# Fitting a helical minibinder to a Methanocella flavodoxin

The target is flavodoxin from Methanocella sp. CWC-04, possibly a single domain of it: MISRFGVKVKTLIVYYSRTGKTRMVAHKLSSMLGCDIEEITDKEDRSGPIGFLRSGRQARDKELIDINDLSKDPASYDMIIIGTPVWAWTMASPVRSFIHKYRDRFNKVAIFCTCGSVGADSAMSEIEVLSGKKALSFLGLKNAELKEDLCGQKLKGFVEEIKNK

The starting design is a 72-residue minibinder: DDDEDDEDDEAKFAMLKEILPLVVKALKKETGEDQPSPDDFKLILFVLEEYTPNPELINDAIDDYKAENGVQ

Predicted complex (target, then binder):
């Protein structure tokens, strides 16, 4: 990524996505910023209503889970953009586990999330606290905004705020 | 297209009324409890948001479930 001062800022988007919505946002941001991207993966089957129920309970209870190792080292980046779906007013459990494992390697942080209806501000505030860094910018998107392709101005605003810092 | 249009609240409410008892049954099996707790209904809302991101409609369906099943 190139900042407003023409300085190269090495940036990585790290995200988790269950249904693809967060992944779509992450890829849009990666294209707009010209930056690297990596999906957090784990081994749990979260499909169907029972999988959603278990996922929500894990997130509510702030459980740490096993995630697969990242191929990209956060320490080699000037900025990490963290993306999550909102589960039960908080971050997805794979994202919590990523932050817990790698937060000592973070330099600058920015945060985005996708949600069905509620909990975006609470989730992003908790990510900021867990990361140990003040986030440069926050972006909360509702699933309805994604369906209607109504998120363009919010995406641009997030990118501009990141580039100005 | 029409299949992705969530403006028909009556149809979505009917769908929630069908799905909700199944989610409660799964929750009871997982917790081993006879009734969902207030905190468990927050999980039910999270699950139902996948079918329609309309918390007012979901809460209406939950209220009907509680009334029909004697849940506080």
């Amino acid at each position: 990524m190139i900042s407003r001062f023409g300085v190269k800022v090495k940036t990585l988007i790290v995200y988790y996505s269950r249904t693809g919505k967060t992944r779509m946002v992450a890829h849009k941001l990666s294209s707009m910023l010209g930056c690297d991207i990596e999906e957090i993966t784990d081994k749990e089957d979260r499909s169907g209503p029972i999988g959603f129920l278990r996922s929500g309970r894990q997130a509510r209870d702030k459980e740490l889970i096993d995630i697969n190792d990242l191929s990209k080292d956060p320490a080699s980046y000037d900025m990490i953009i963290i993306g999550t779906p909102v589960w039960a007013w908080t971050m997805a459990s794979p994202v919590r586990s990523f932050i817990h494992k790698y937060r000592d390697r973070f330099n600058k942080v920015a945060i985005f999330c996708t949600c069905g209806s509620v909990g975006a501000d609470s989730a992003m505030s908790e990510i900021e606290v867990l990361s140990g860094k003040k986030a440069l910018s926050f972006l909360g998107l509702k699933n309805a905004e994604l369906k209607e392709d109504l998120c363009g101005q919010k995406l641009k605003g997030f990118v501009e705020e990141i580039k100005n810092k | 297209d029409d299949d992705e249009d969530d403006e028909d609240d009556e149809a979505k409410f009917a769908m929630l009324k069908e799905i909700l008892p199944l989610v409660v049954k799964a929750l009871k099996k997982e917790t081993g409890e006879d009734q969902p707790s207030p905190d468990d209904f927050k999980l039910i809302l999270f699950v139902l948001e996948e079918y329609t991101p309309n918390p007012e409609l979901i809460n209406d369906a939950i209220d009907d479930y509680k009334a029909e099943n004697g849940v506080q």

The site includes a helical stretch of the target, where nonpolar P49, I50, F52 and L53 sit beside R54, R57 and R60. Nearby target loops supply R18, W87, A88, W89, G116 and S117. The binder approaches mainly with helices 1 and 2.

All structures here are computed, and every verdict on binding comes from a predicted interface score, not an experiment. Each round modifies the working design, the best so far, and is compared with it. Substitutions are always in the binder.

## The binder's main helices and adjoining loop

Round 1 combines A26→L, L43→N and F46→I. In helix 1, A26 grazes target I50 and L53. In helix 2, L43 lies against target G56, R57 and R60, and F46 against target F52, G56 and W87. The variant is far inferior by the score and is dropped. It has no reliable pose, so we cannot read new contacts or blame any one substitution.

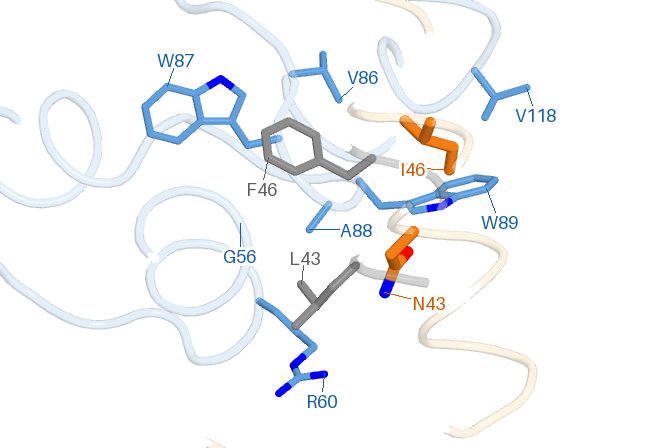
F46→I and L43→N near target G56, R60, W87 and W89, with old side chains gray, new ones orange and target residues blue. Each close-up shows one of several predicted models, with close polar atoms joined by dashes; the discussion ignores those that don't recur across predictions.

Round 2 makes P53→D in a binder loop, where the proline only brushes target G116. This is predicted to strengthen binding, and D53 enters the working design. The aspartate rests against target N143 and A144, and that added polar contact may explain the gain, even though binder K12 now comes near the like-charged target K147.

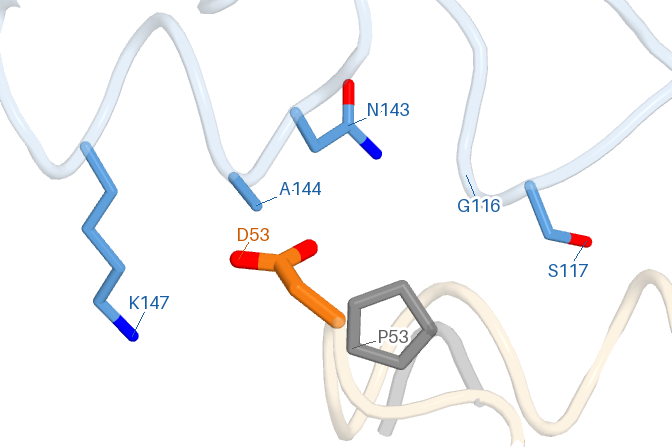
P53→D beside target G116, N143, A144 and K147.

Round 3 tries A26→E, replacing the alanine that scarcely reaches target I50 and L53. The result is superior by the score and is kept. E26 packs against both residues, while binder E50 gains contact with target R18. Glutamate's methylene groups can probably cover nonpolar surface beyond alanine's reach while its charge stays in water.

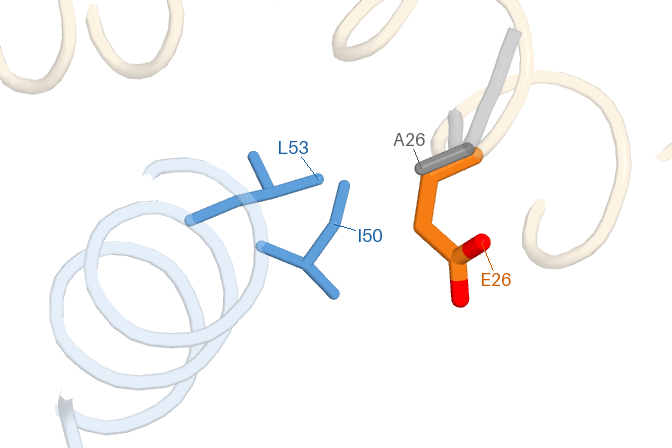
A26→E next to target I50 and L53.

In round 4, V23→A shortens a helix 1 side chain that presses on target L53. Predicted binding weakens, so valine stays. Alanine hardly touches the leucine, suggesting that a methyl group is too small to fill this space.

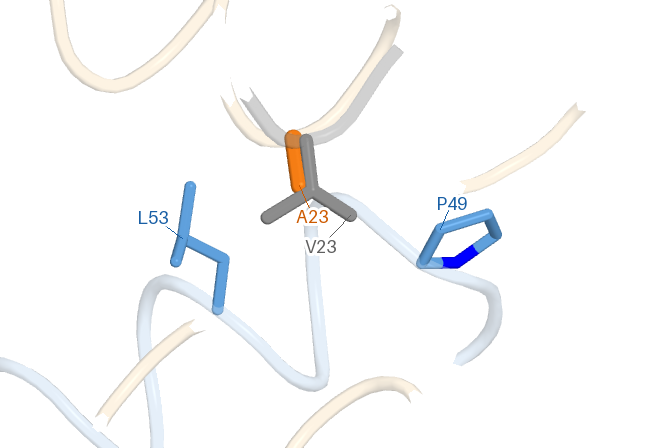
V23→A facing target P49 and L53.

## The edges of the interface

Round 5 brings L45→Y to helix 2, where the leucine now only skims target S117 and V118. The score rates tyrosine superior, and it is carried forward. Y45 packs on target W89 and hydrogen-bonds to target S117, and binder D53 gains a salt bridge with target K147. An aromatic ring with a polar tip plausibly suits a spot between a tryptophan and a serine.

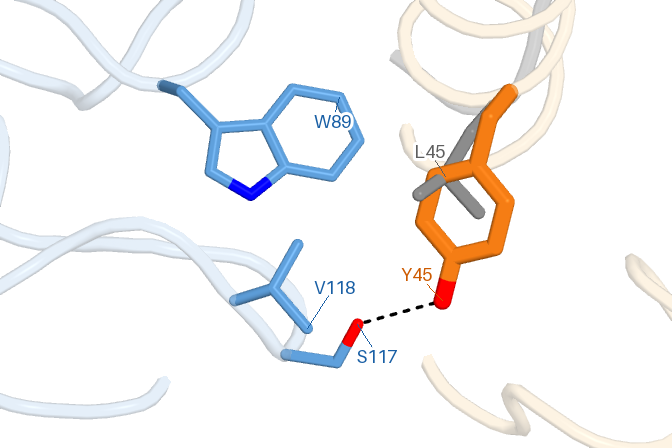
L45→Y among target W89, S117 and V118.

Round 6 tests D1→N at the binder's N-terminus, which has no lasting target contact. The score is essentially unchanged, and D1 remains. Asparagine makes no steady contact either. Binder D53 touches target N143 in this model, but the terminal charge seems to matter little.

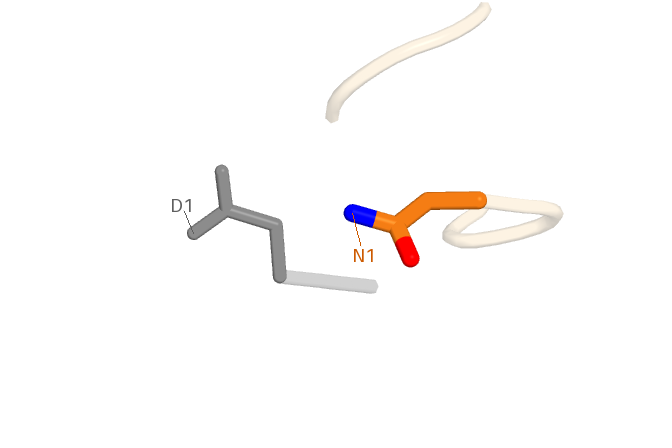
D1→N, with the old binder overlaid on the new pose and no target residue near enough to draw.

Round 7 joins E18→P, E30→D and Y45→R. In helix 1, E18 has no steady target contact and E30 forms a salt bridge with target R57; Y45 engages target W89 and S117. Together they are predicted to weaken binding, and none is kept. D30 preserves the salt bridge, but neither P18 nor R45 holds on to the target. Binder L22 gains packing on target P49 and I50, while binder D53 loses its bridge to target K147. Losing the tyrosine may be costly, and proline may disturb the helix, but the effects cannot be separated.

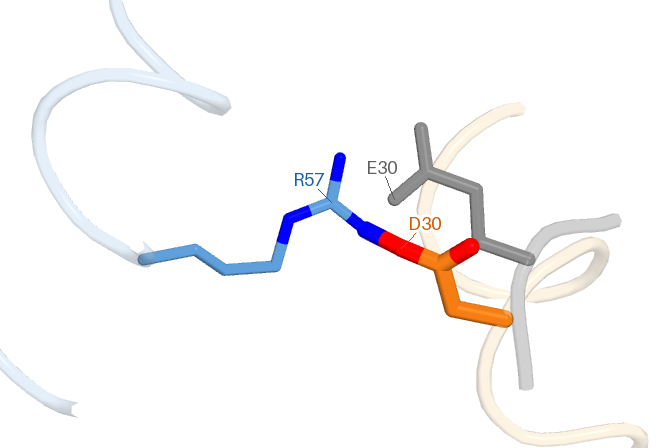
E30→D opposite target R57.

Round 8 changes the tyrosine alone, with Y45→E replacing the side chain that meets target W89 and S117. This variant is inferior by the score, so Y45 stays. E45 finds no steady partner, and binder E49 loses a hydrogen bond to the backbone of target S117. Neither charge tried here reproduces the ring's contacts, which probably accounts for this loss.

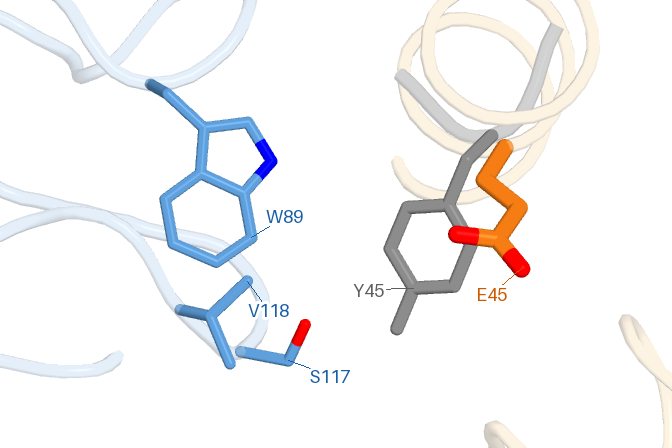
Y45→E near target W89, S117 and V118.

## Around the target's helical face

Round 9 introduces L27→W where helix 1 packs on target L53. Predicted binding weakens sharply, and leucine is retained. Despite its size, tryptophan makes only glancing contact with target L53. Binder L43 also loses that residue, and binder Y51 loses target F52. The rigid ring likely fits poorly and shifts its neighbours.

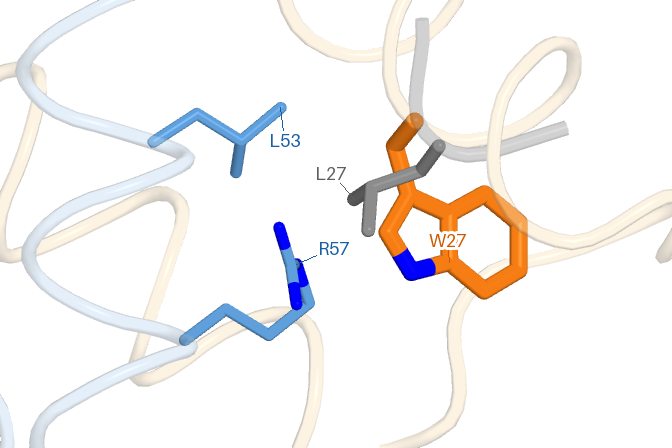
L27→W beside target L53 and R57.

Round 10 groups E30→L, D39→E and L43→K. E30 pairs with target R57, D39 in helix 2 grazes target R60, and L43 covers target L53, G56, R57 and R60. By the score the combination is far inferior, and it is discarded. No dependable pose emerges. Removing a salt bridge and placing lysine beside two arginines could both hurt, though neither is tested alone.

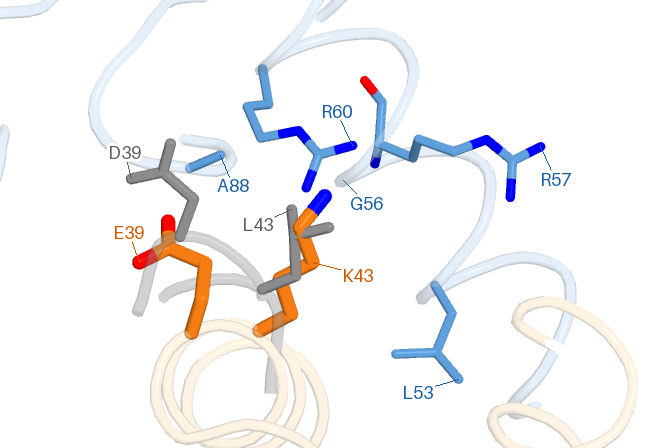
L43→K and D39→E near target L53, G56, R57 and R60.

Round 11 alters helix 2 with D40→T, K42→W and Y51→V. D40 forms a salt bridge with target R60, K42 lies along target W89, and Y51 rests on target F52. A large loss of binding is predicted, leaving the working design as it was. The model cannot place this binder with confidence, so each substitution's share is unknown.

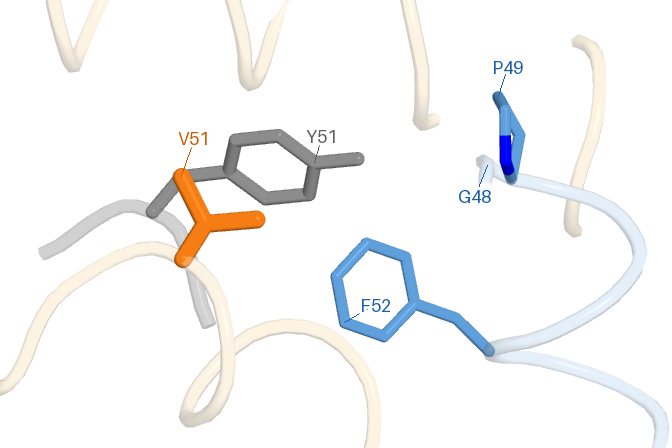
Y51→V near target G48, P49 and F52.

Round 12 makes just Y51→T, replacing the ring that meets target F52. It is far inferior by the score and is set aside. Threonine has no steady target contact, and binder F46 and E50 lose their packing on target S55 and R18, respectively. Like valine, threonine is short and beta-branched, so it probably lacks the reach to support this end of the interface.

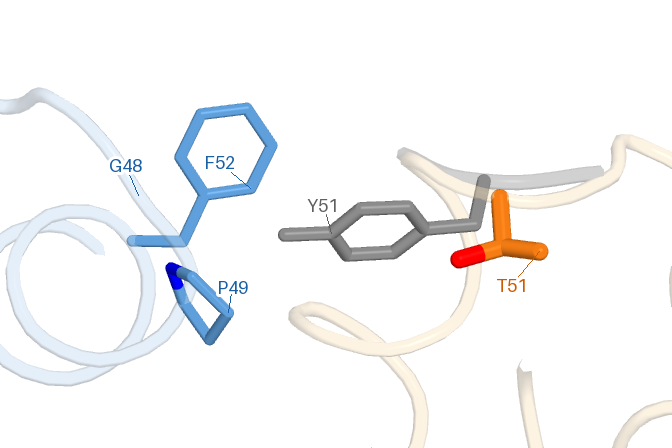
Y51→T near target G48, P49 and F52.

In round 13, I19→Q replaces a helix 1 residue that packs on target P49. The change is predicted to weaken binding greatly, and I19 stays. Glutamine no longer holds the proline, binder E50 loses its packing on target R18, and binder Y51 leaves target F52. Proline's ring offers no hydrogen-bonding partner, so a nonpolar neighbour likely suits it better.

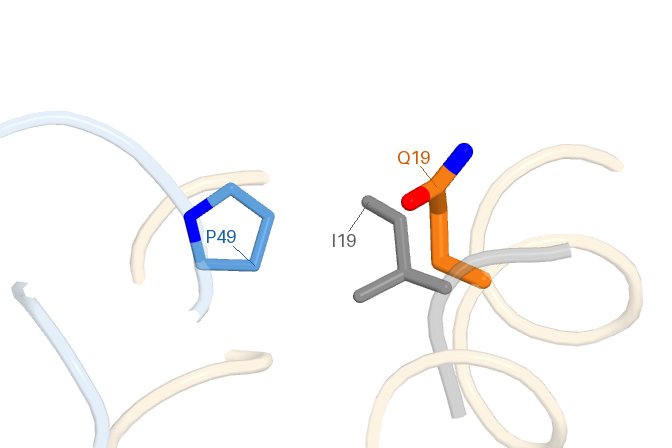
I19→Q opposite target P49.

## Across helices 1 and 2

Round 14 combines M15→K, V23→L and F46→Q. M15 in helix 1 has no steady target contact, V23 packs on target L53, and F46 now lies against target S55, G56 and W87. The set is superior by the score, and all three join the working design.

K15 remains out of contact, while L23 spans target P49 and L53. Q46 packs on target W89 and hydrogen-bonds to the backbone of target A88. Binder E26 and E30 both gain salt bridges with target R54, and binder D39 gains a backbone hydrogen bond with target R60. In exchange, binder L43 loses target L53, and binder Y45 and E49 each lose a hydrogen bond to target S117. The binder appears to settle slightly differently, and no single substitution can take the credit.

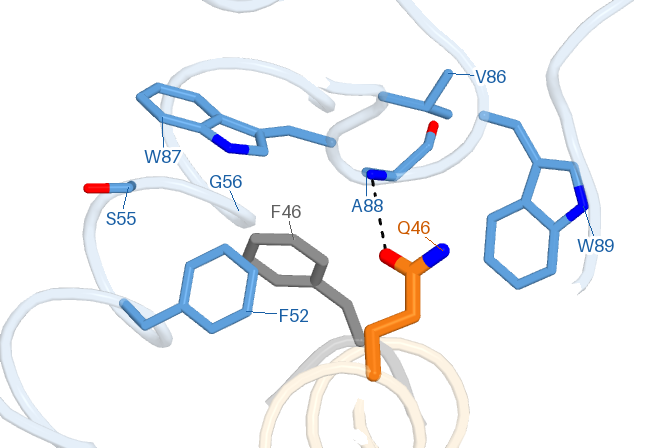
F46→Q among target F52, S55, G56, W87, A88 and W89.

Round 15 makes L27→Y at the leucine packed against target L53. Predicted binding falls steeply, so L27 is kept. Tyrosine has no steady target contact. Binder L23 gains target I50, but binder E26 loses target L53 and binder D39 loses its hydrogen bond with target R60. As with tryptophan, an aromatic ring seems the wrong shape for this space.

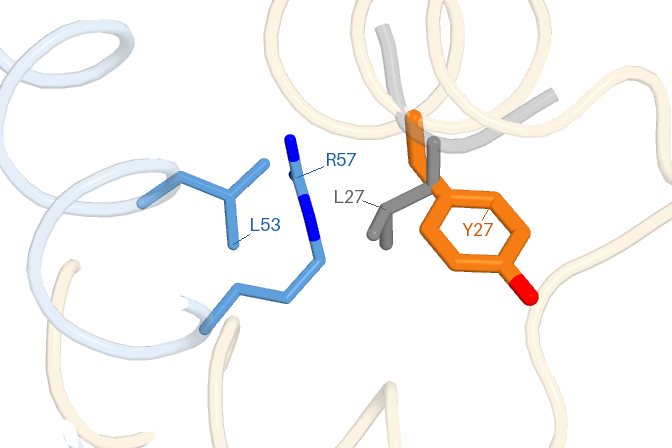
L27→Y beside target L53 and R57.

Round 16 tries I44→Q at a helix 2 position that only brushes target L53. The score ranks it far inferior, and it is not adopted. Glutamine brushes the same residue, so direct contact does not explain the drop. Elsewhere, binder Q46 trades target W89 for W87, and binder E30 and D39 lose their links to target R54 and R60, respectively. Isoleucine may help hold the binder's own helices in place.

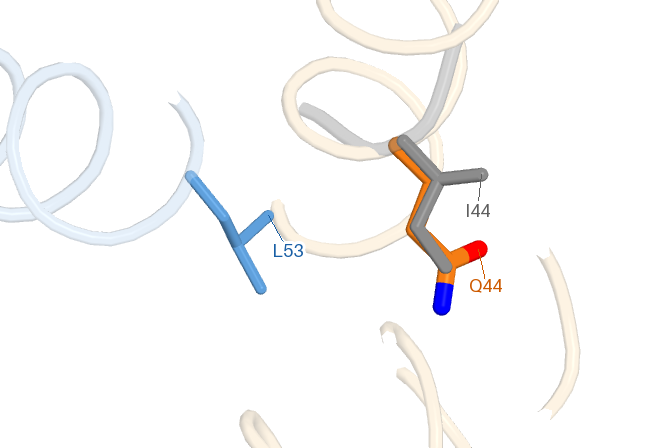
I44→Q near target L53.

Round 17 applies E50→Q to helix 2, where the glutamate forms a salt bridge with target R18 and packs on target F52. The substitution is predicted to weaken binding, and E50 remains. Q50 keeps the packing but loses the salt bridge. Since the two side chains are similar in shape, the missing charge is the likely cause.

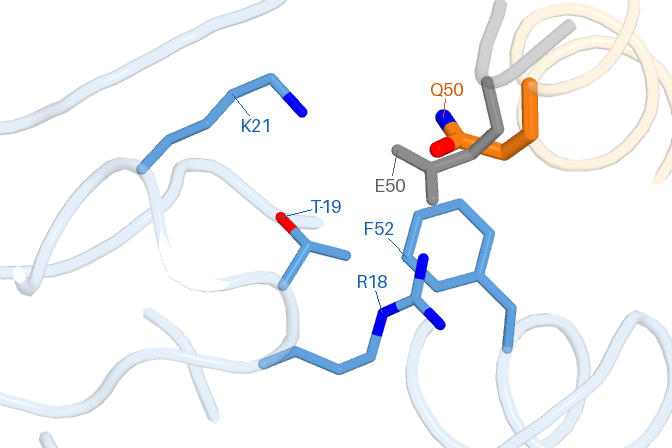
E50→Q among target R18, T19, K21 and F52.

Round 18 makes L23→F, enlarging the residue that spans target P49 and L53. The variant proves far inferior by the score, and leucine stays. F23 keeps both contacts and adds target I50, but binder I19 loses target P49 and binder Q46 loses target W89. Alanine seems too small here, and phenylalanine probably crowds out other contacts.

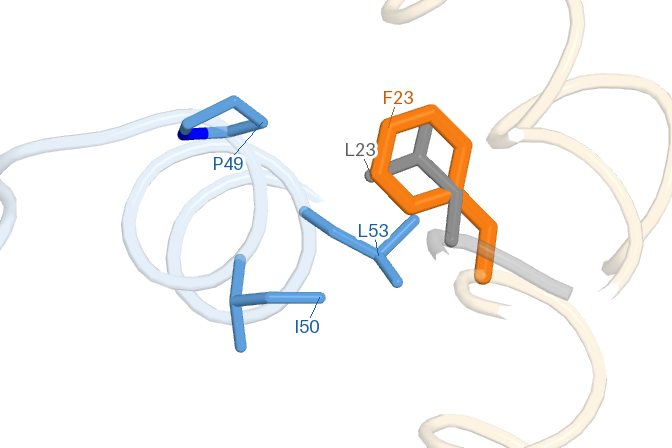
L23→F against target P49, I50 and L53.

## What this target wants

The best design comes from round 14 and carries M15→K, V23→L, A26→E, L45→Y, F46→Q and P53→D. It is far superior to the start by the score, with a confidently predicted interface.

Its sequence is: DDDEDDEDDEAKFAKLKEILPLLVKELKKETGEDQPSPDDFKLIYQVLEEYTDNPELINDAIDDYKAENGVQ

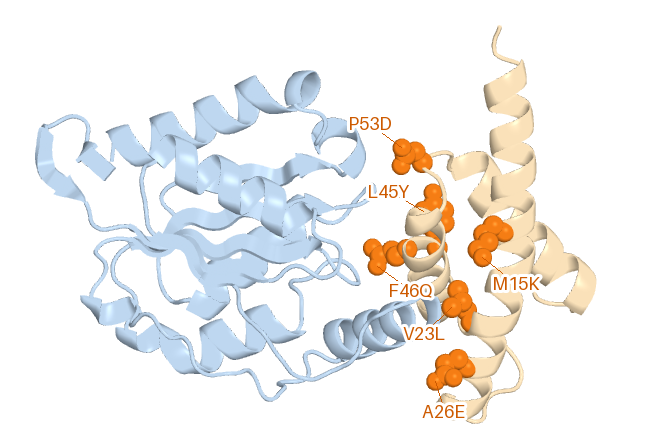
The final complex, with the target pale blue, the binder pale orange and side chains that differ from the start as orange spheres.

The predictions favor medium-sized aliphatic side chains over target P49, F52 and L53, supplied by binder I19, L23, L27 and V47, with binder L43 lying along target G56, R57 and R60. Around these, they favor acids facing the target's arginines: binder E26 and E30 at R54, E30 also at R57, D40 at R60, and E50 at R18.

At the target loops, binder K42 and Q46 pack on target W89, Q46 bonds to the backbone of target A88, and binder E49 bonds to target S117. The predictions also favor keeping binder I44, Y45, Y51 and D53, although none is among the final model's main contacts.

They argue against aromatic rings at binder positions 23 and 27, alanine at 23, glutamine at 19 or 44, a charge at 45, a short side chain at 51, and removing the charge at 50.